# Designing a minibinder against a proline dipeptidase

An arginine, long and positively charged, stood out in this site on a proline dipeptidase from Bacteria candidate phyla. Around it lay strands and loops bearing both polar and hydrophobic side chains.

The target sequence, possibly a single domain of the enzyme, was: MIDWGVRYKGYVSDMTRTIAIGKPPSRLIKIYEIVREAQTLACEKAKAGMTGAELDAICRDYISQKGFGKYFIHSTGHGIGMEIHELPVIAPKHNAPLPVGSVITCEPGIYIPNLGGARIEDSLVLTAKGAINLSKMVSKKLLVL

The starting minibinder, 63 residues long, was: VVMIILSGLMYLEVKNARKLPNGRYLLTMKAAFVYDEDDDDDTPRIYQIEVDKNGRAYLVSVQ

Co-folded model of the target and the binder:
């Protein structure tokens, strides 16, 4: 895994994409598609005033409904900013509303031991009406090389 | 098959990959990363990265 995230002018704007080298078996394609749909749903529904728990549930409930909940082993995301001390967490039981102007990640993943995994991450700026997706320009189609 | 998770990106366009004799893959990609010690320049650059069978990446060049 390549991770070169660094703070940039007061916050880290961060993106993750998953690619395949070689033809993935159908089960890896399935988990990739599930991650992509969960992530896309959450990015489309995110807005200020939602709690971390509510936003996390979009991803977690979808992935669990598809049968892969036990393989989603981390939070959906977290806040990005200059003051890391009070960064919000996008996870169950985090019930404080997210304020307008919050910058958060949306990064669900599924990881199956001895098979492989996928994660897709966008950075979002929350507004009263929705979210500005800082990562929107980069395709989420599974690239197979 | 190797599933490769690329994090820390601001922009990504994968150009190609080829298998090397040692079993690694060489990725060529146009990318911008948040990592930048010089300035706020987020202009995408061309990276060549080797990836091993465990998904670990090694930077080869930046253009």
């Amino acid at each position: 895994m390549i991770d070169w995230g660094v703070r940039y002018k007061g916050y880290v704007s961060d993106m993750t994409r998953t690619i395949a080298i070689g033809k993935p078996p159908s089960r890896l394609i399935k988990i990739y598609e599930i991650v992509r749909e969960a992530q896309t749903l959450a990015c489309e529904k995110a807005k200020a005033g939602m709690t971390g728990a509510e936003l996390d549930a979009i991803c977690r409930d979808y992935i669990s409904q598809k049968g892969f909940g036990k393989y989603f082993i981390h939070s959906t995301g977290h806040g990005i900013g200059m003051e890391i001390h009070e960064l919000p967490v996008i996870a169950p039981k985090h019930n404080a509303p997210l304020p307008v102007g919050s910058v958060i990640t949306c990064e669900p993943g599924i990881y199956i031991p001895n098979l492989g995994g996928a994660r897709i991450e966008d950075s979002l700026v929350l507004t009263a009406k929705g979210a500005i997706n800082l990562s929107k320009m980069v395709s989420k189609k599974l690239l197979v090389l | 098959v190797v599933m490769i998770i690329l994090s820390g990106l601001m922009y990504l366009e994968v150009k190609n990959a080829r298998k090397l004799p040692n079993g690694r893959y060489l990725l060529t990609m146009k990318a911008a990363f948040v990592y930048d010690e010089d300035d706020d320049d987020d202009t995408p650059r061309i990276y060549q990265i080797e990836v091993d069978k465990n998904g670990r990446a090694y930077l080869v060049s930046v253009q």

All structures and outcomes here were computed, with designs judged at the predicted interface, and none was measured. Each step changed the binder and compared the result with the current lead, the best design up to that point. The starting design had no reliably predicted position on the target.

## Step 1

The Tyr25Lys/Ile49Phe/Leu59Phe variant was predicted to bind more loosely than the current lead. These changes put a charge in the binder's second strand and aromatic rings in its third and fourth. Neither design docked convincingly, so no contact could explain the difference, and the starting design stayed.

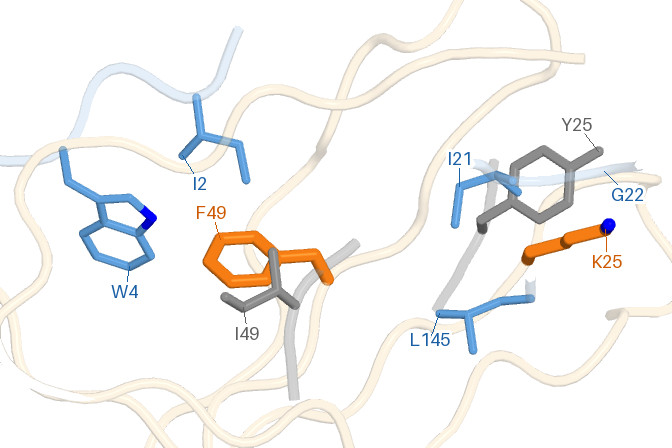
Tyr25Lys and Ile49Phe with target Trp4, Ile21 and Leu145, showing old side chains in gray, new ones in orange and target residues in blue. Only one of the repeated predictions is pictured each time, with dashes for its possible hydrogen bonds; only those that persist from model to model count as bonds in the text.

## Step 2

Engineered into the current lead, Tyr25Glu/Val34Ala loosened predicted binding. The second strand received a negative charge this time, and a loop residue shrank. The binder's placement remained uncertain, leaving the cause unknown, and both changes were dropped.

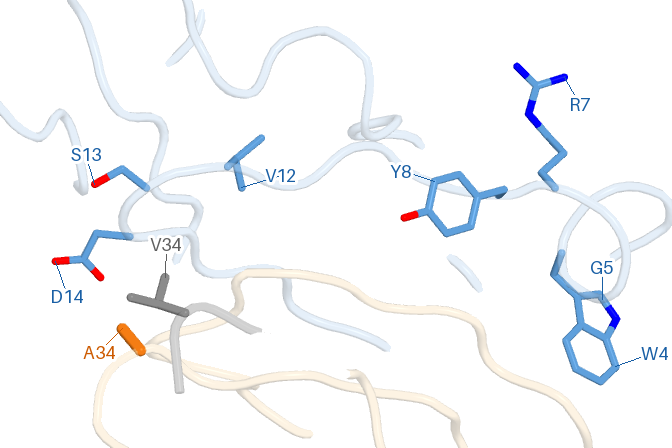
Val34Ala with target Val12, Ser13 and Asp14.

## Step 3

Owing to Ser7Leu/Gly8Met, the modelled complex weakened. Two small residues in the first strand became bulky and hydrophobic, but the extra nonpolar surface produced no dependable binding mode. The starting design remained the current lead.

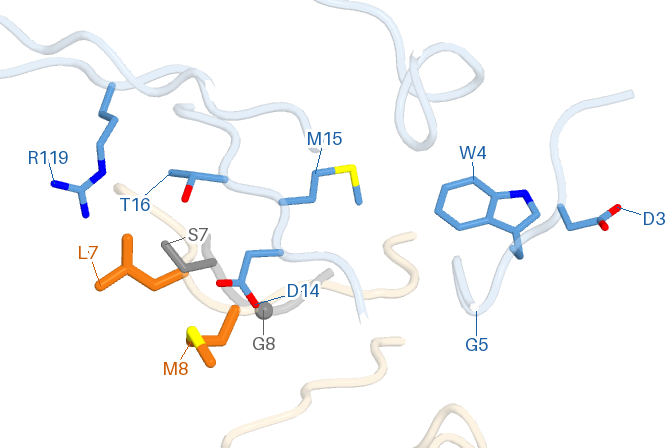
Ser7Leu and Gly8Met with target Asp14, Met15, Thr16 and Arg119.

## Step 4

Between Val1Phe/Asn16Ser and the current lead, the predicted advantage went to the variant. A well-defined complex now appeared. At the binder's tip, Phe1 lay against the target's loop from Gly22 to Pro25 and the helical Leu28, while binder Ser16 only grazed target Leu145.

Prolines offer good surfaces for an aromatic ring, so Phe1 was the likelier anchor, although it was not tested alone. Both changes were carried forward.

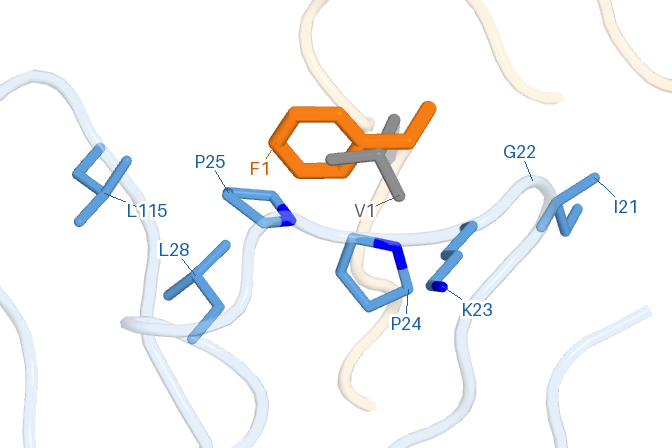
Val1Phe with target Gly22, Lys23, Pro24, Pro25 and Leu28.

## Step 5

With Leu6Thr/Gly8Arg/Asp42Gly in place, the binder was predicted to fall far short of the current lead, and its docking became uncertain again. Binder Leu6 and Gly8 had made backbone hydrogen bonds to target Arg17 and Met15 respectively, pairing strand with strand. Leu6 had also touched target Ile19, whereas the binder's loop residue Asp42 had no steady partner.

Lost hydrophobic contact or crowding at the former glycine may have disrupted the pairing. The changes were discarded.

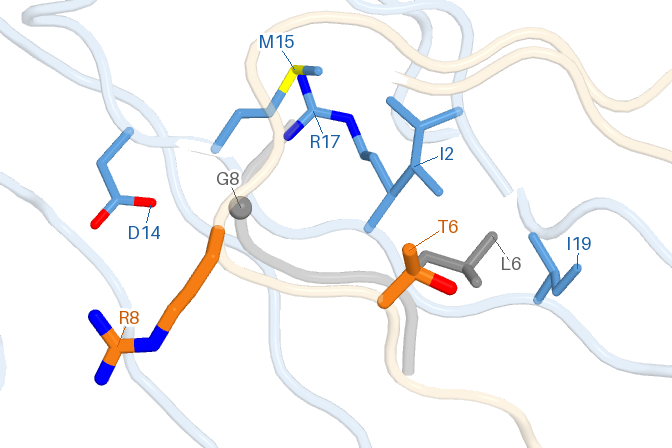
Gly8Arg and Leu6Thr with target Met15, Arg17 and Ile19.

## Step 6

The Phe1Leu/Ser16Glu variant was expected to bind far more loosely than the current lead. The model could no longer place it with confidence. Leucine lacked the flat ring that had covered the target's proline loop, and glutamate brought a charge near the hydrophobic target Leu145. Either could have been responsible, and neither was kept.

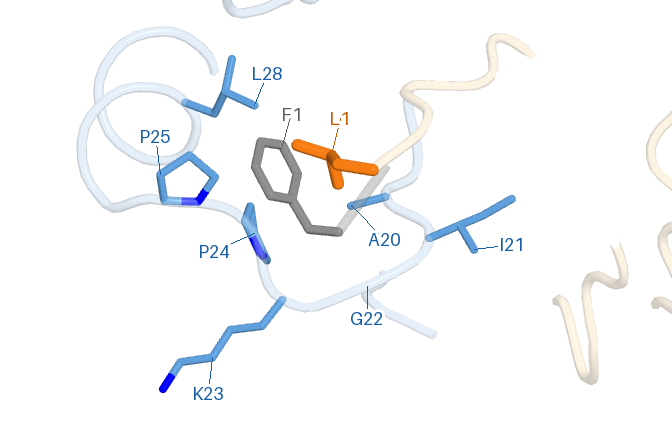
Phe1Leu with target Gly22, Lys23, Pro24, Pro25 and Leu28.

## Step 7

Introduced into the current lead, Ile4Val/Gln48Arg/Ala57Pro tightened predicted binding. Binder Val4, a strand-friendly residue like isoleucine, preserved the backbone hydrogen bond to target Ile19 and the packing against target Ile19 and Ile21. Binder positions 48 and 57, in the third and fourth strands, made no lasting contact before or after. The contacts therefore left the gain unexplained, but all three changes were adopted.

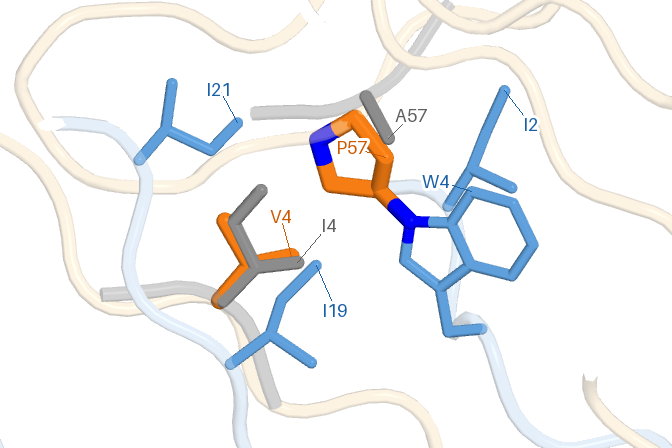
Ile4Val and Ala57Pro with target Ile19 and Ile21.

## Step 8

Through Ile5Glu/Met10Arg/Lys30Arg/Asp39Pro, the computed complex strengthened. In the first strand, binder Ile5 had rested against target Thr18, Tyr111, Ala118 and Arg119, a largely polar group. Glu5 instead formed a salt bridge with Arg119, hydrogen-bonded to Tyr111 and leaned on target Thr16, which binder Ser7 now touched too.

Binder position 10 still only brushed the target, and positions 30 and 39 stayed clear. Charge pairing was the most plausible source of the gain, and all four changes entered the current lead.

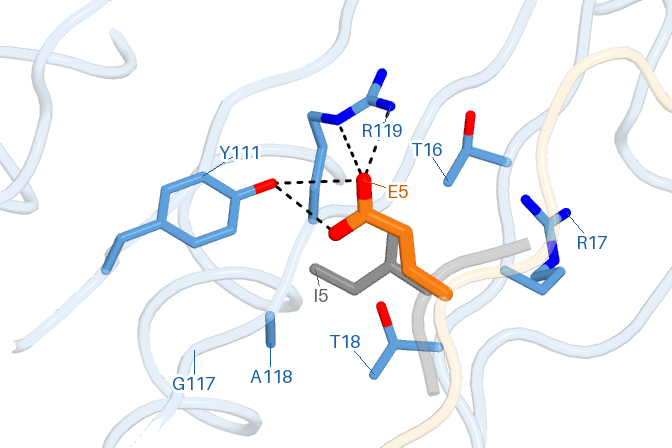
Ile5Glu with target Thr16, Thr18, Tyr111, Ala118 and Arg119.

## Step 9

Set against the current lead, Lys15Tyr/Tyr47Arg held the advantage in predicted binding. Neither position, in the first and third strands, engaged the target steadily in either design. Elsewhere, binder Leu27 gained contact with target Ile21 while binder Val2 lost its packing there. The benefit may have been indirect, and both changes were retained.

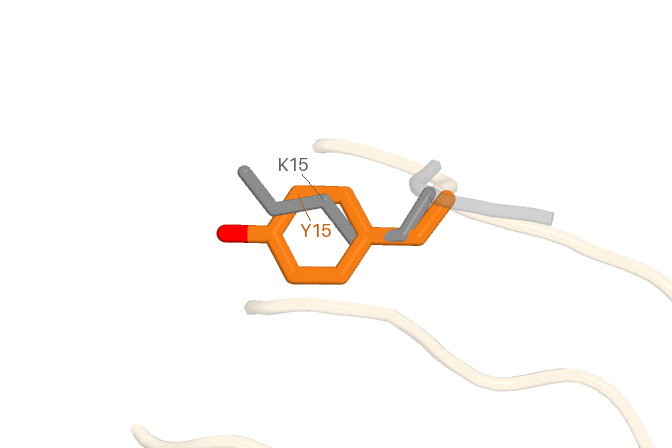
Lys15Tyr, with no target residue near enough to be drawn.

## Step 10

Carrying Met3Phe/Tyr25Ile, the binder appeared in the prediction to underperform the current lead by a wide margin. Binder Phe3 kept methionine's contacts with target Ala20, Pro24 and Leu28 and added target Thr18 and Gly117. Binder Ile25 still met target Ile21.

However, binder Val14 and Leu27 left target Ile19, and binder Ala17 left Ile21, where binder Val2 and Val51 now packed. The rigid ring or the smaller residue at 25 may have shifted the sheet, so a residue's extra contacts were no guarantee of progress. Both changes were rejected.

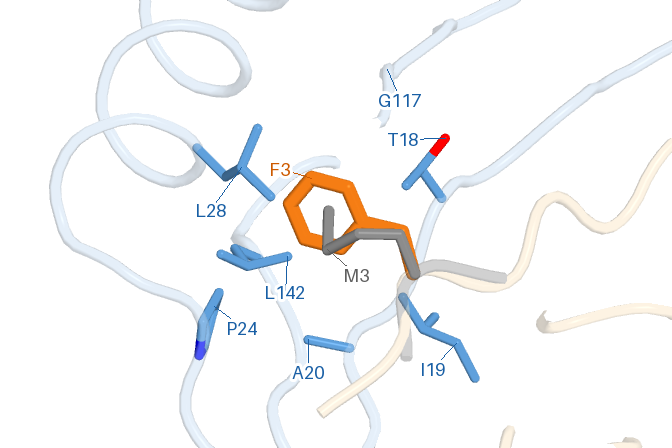
Met3Phe with target Thr18, Ala20, Pro24, Leu28 and Gly117.

## Step 11

The Phe1Leu/Ser7Asn variant was modelled as a far looser binder than the current lead. Binder Leu1 still lay along the target's proline loop but failed to reach target Leu28. Binder Asn7 kept serine's hydrogen bond to target Thr16, yet lost its packing there and the bond to target Arg119.

Binder Tyr11 and Leu27 also lost touch with target Met137 and Ile21 respectively, though binder Val2 regained Ile21. Both changed sites seemed to fit less well, and the current lead stood.

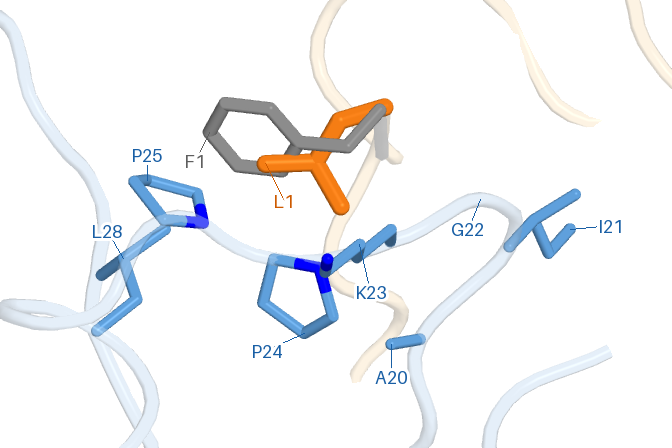
Phe1Leu with target Pro24, Pro25 and Leu28.

## Step 12

Built into the current lead, Leu26Ile/Glu37Pro left predicted binding about the same. Neither the second-strand residue nor the loop residue made steady contact with the target before or after, which fitted the neutral result. The changes were not carried forward.

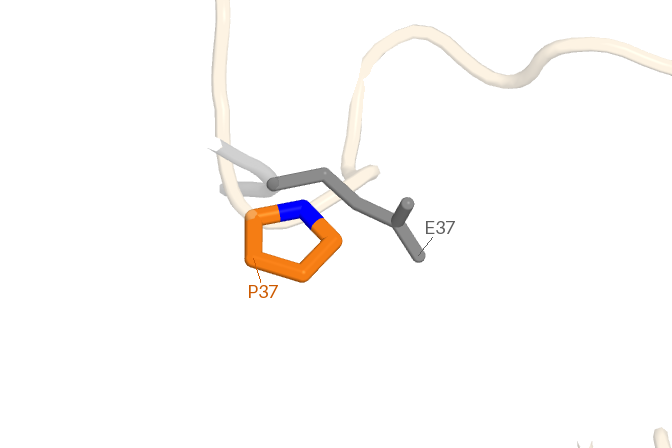
Glu37Pro, with no target residue within drawing range.

## Step 13

As a result of Val4Ala/Ala17Phe, the predicted complex weakened. Binder Ala4 kept the backbone hydrogen bond to target Ile19 but no longer packed against target Ile19 or Ile21. Binder Phe17 touched target Ile21 and Leu145, just as alanine had.

Binder Val14 and Leu27 also slipped off Ile19, despite new contacts from binder Met3 and Val51. Backbone pairing probably needed side-chain packing to support it, though the added ring may have contributed. The pair was dropped.

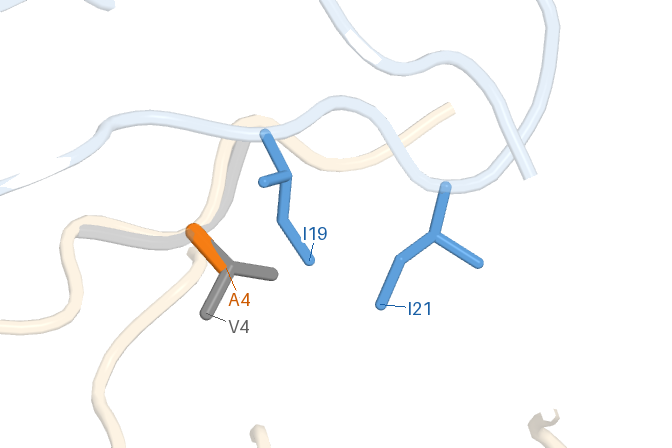
Val4Ala with target Ile19 and Ile21.

## Step 14

In a comparison of Glu5Asn/Ser7Glu with the current lead, predicted binding favored the current lead. Binder Asn5 gave up target Arg119, Tyr111 and Thr16 for a hydrogen bond to target Thr18. Binder Glu7 took over the salt bridge to Arg119 but lost serine's hold on Thr16. Moving the charge along the strand apparently could not replace the wider polar network, and the variant was set aside.

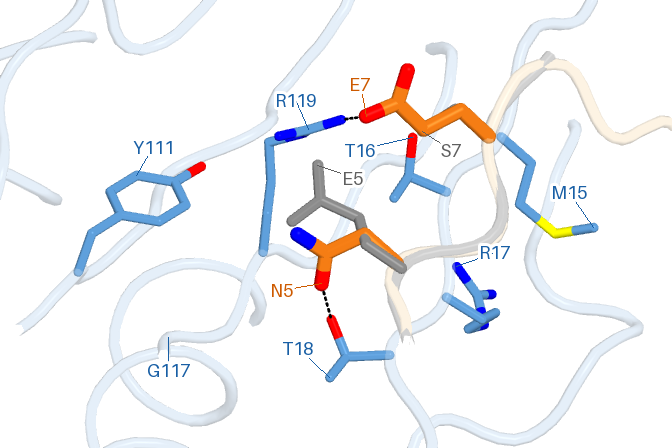
Glu5Asn and Ser7Glu with target Thr16, Thr18, Tyr111 and Arg119.

## Step 15

With Glu5Asp/Leu6Phe/Tyr25Pro/Asp42Gln in place, the binder was expected to trail the current lead badly. Binder Asp5, shorter than glutamate, hydrogen-bonded to target Thr18 and Tyr111 but made no salt bridge to target Arg119. Binder positions 6 and 25 kept their partners, and position 42 still had none.

Other contacts rearranged, with binder Val14, Ala17 and Val34 leaving target Ile19, Ile21 and Asp14 respectively. Proline, which cannot donate a backbone hydrogen bond, may also have distorted the second strand. None of the four changes was kept.

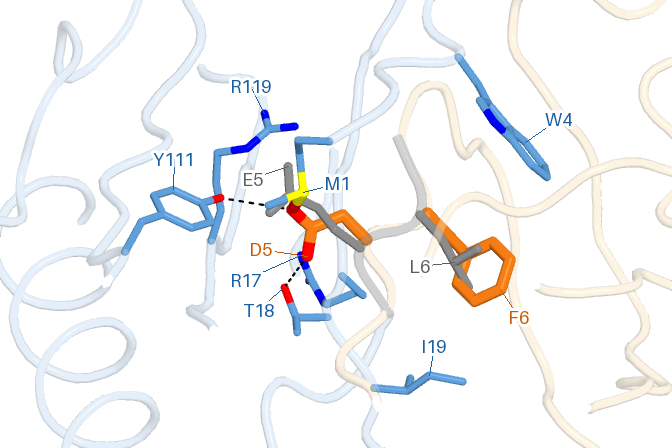
Glu5Asp and Leu6Phe with target Thr18, Ile19, Tyr111 and Arg119.

## Step 16

The Asp42Ser/Arg47Leu variant was computed to bind less tightly than the current lead. It removed a charge from a loop and another from the third strand. Neither position contacted the target consistently in either design, so the contacts offered no explanation. The current lead was unchanged.

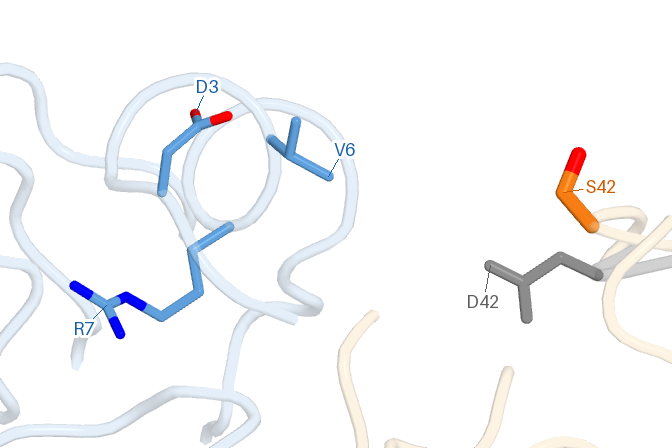
Asp42Ser with target Asp3, Val6 and Arg7.

## Step 17

Added to the current lead, Glu5Val/Ala17Phe loosened predicted binding. Binder Val5 still touched target Arg119 but could form neither the salt bridge nor the hydrogen bond to target Tyr111. Binder Phe17 again found no new partner, and binder Val14 and Leu27 again left target Ile19, hinting that the ring displaced them. Both changes were discarded.

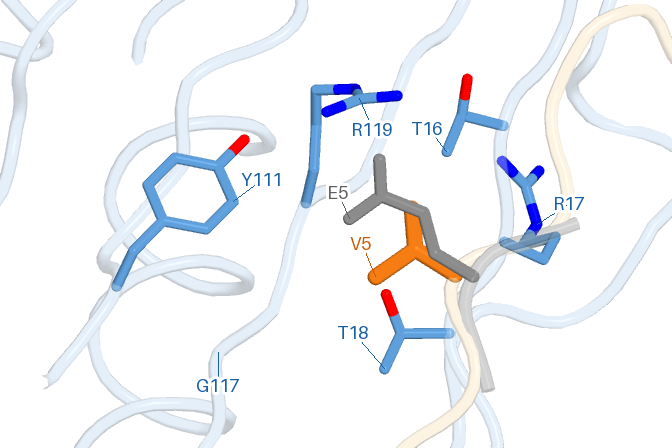
Glu5Val with target Thr16, Tyr111 and Arg119.

## Step 18

Owing to Phe1Gln/Leu27Glu, the modelled complex weakened sharply and lost any trustworthy arrangement. Binder Phe1 had covered the target's proline loop and Leu28, and binder Leu27 had rested on target Ile19 and Ile21. Polar side chains probably suited these nonpolar surfaces poorly, although the two effects could not be separated. The current lead was retained.

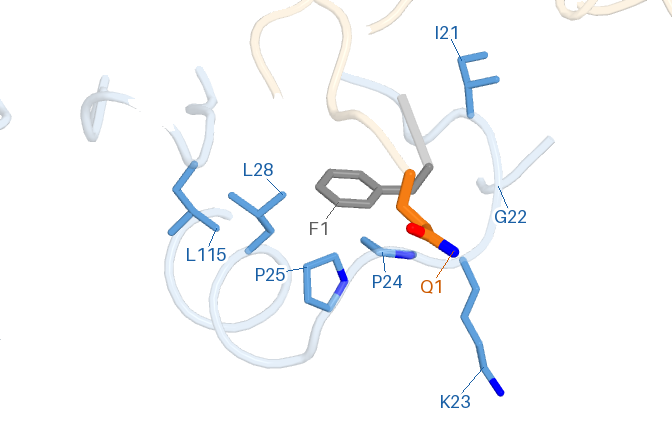
Phe1Gln with target Gly22, Lys23, Pro24, Pro25 and Leu28.

## Step 19

Between Met29Leu/Tyr58Arg and the current lead, the predicted advantage lay with the variant. Neither position, in the second and fourth strands, had a steady target contact before or after. Binder Val2 regained its packing against target Ile21, but unsuccessful variants had done that too, so the cause remained unclear. Both changes were kept.

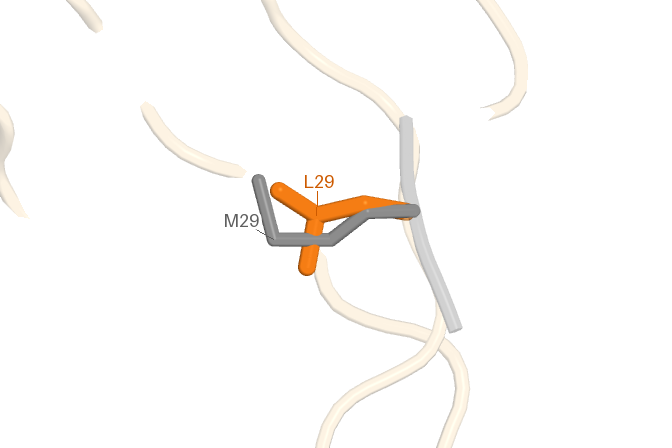
Met29Leu, with no target residue close enough to appear.

## The final design

The design from step 19 was the best overall, with a confidently modelled interface and predicted binding far better than that of the starting design.

Its sequence was: FVMVELSGLRYLEVYSARKLPNGRYLLTLRAAFVYDEDPDDDTPRIRRIEVDKNGRPRLVSVQ

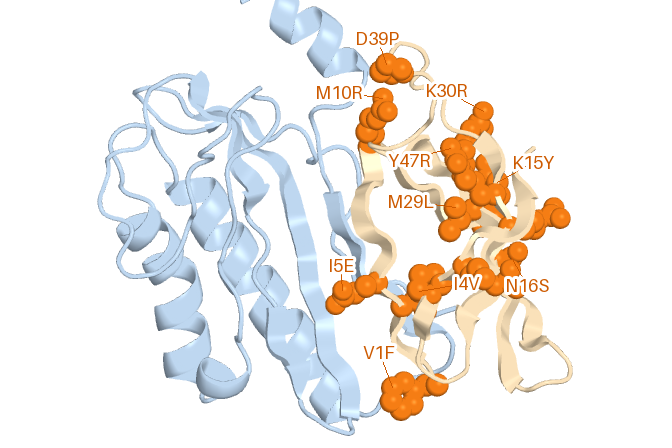
The whole final complex, with the target in pale blue, the binder in pale orange and side chains that differ from the start as orange spheres.

## What this target wanted from a binder

The predictions favored a binder whose first strand paired with a target strand, through backbone hydrogen bonds from binder positions 2, 4, 6, 8 and 9 to target Ile21, Ile19, Arg17 and Met15. At the tip, they favored phenylalanine at binder position 1, spanning the target's proline loop and Leu28, with the flexible Met3 alongside.

Target Ile19, Ile21, Leu143 and Leu145 formed a hydrophobic patch best served by binder Val2, Val4, Val14, Ala17, Tyr25 and Leu27. The polar patch called for glutamate at binder position 5, long enough to reach both target Arg119 and Tyr111, and a small serine at position 7 bonding to target Thr16 and Arg119.

The predictions disfavored variants that removed the ring at binder position 1, shortened or neutralized Glu5, replaced Ser7 or Tyr25, or trimmed Val4 to alanine. Variants with added bulk at positions 3, 8 or 17, or a charge at 27, also fared worse. Because every change was tested alongside others, and some gains arose away from the interface, these preferences remained inferences about modelled binding.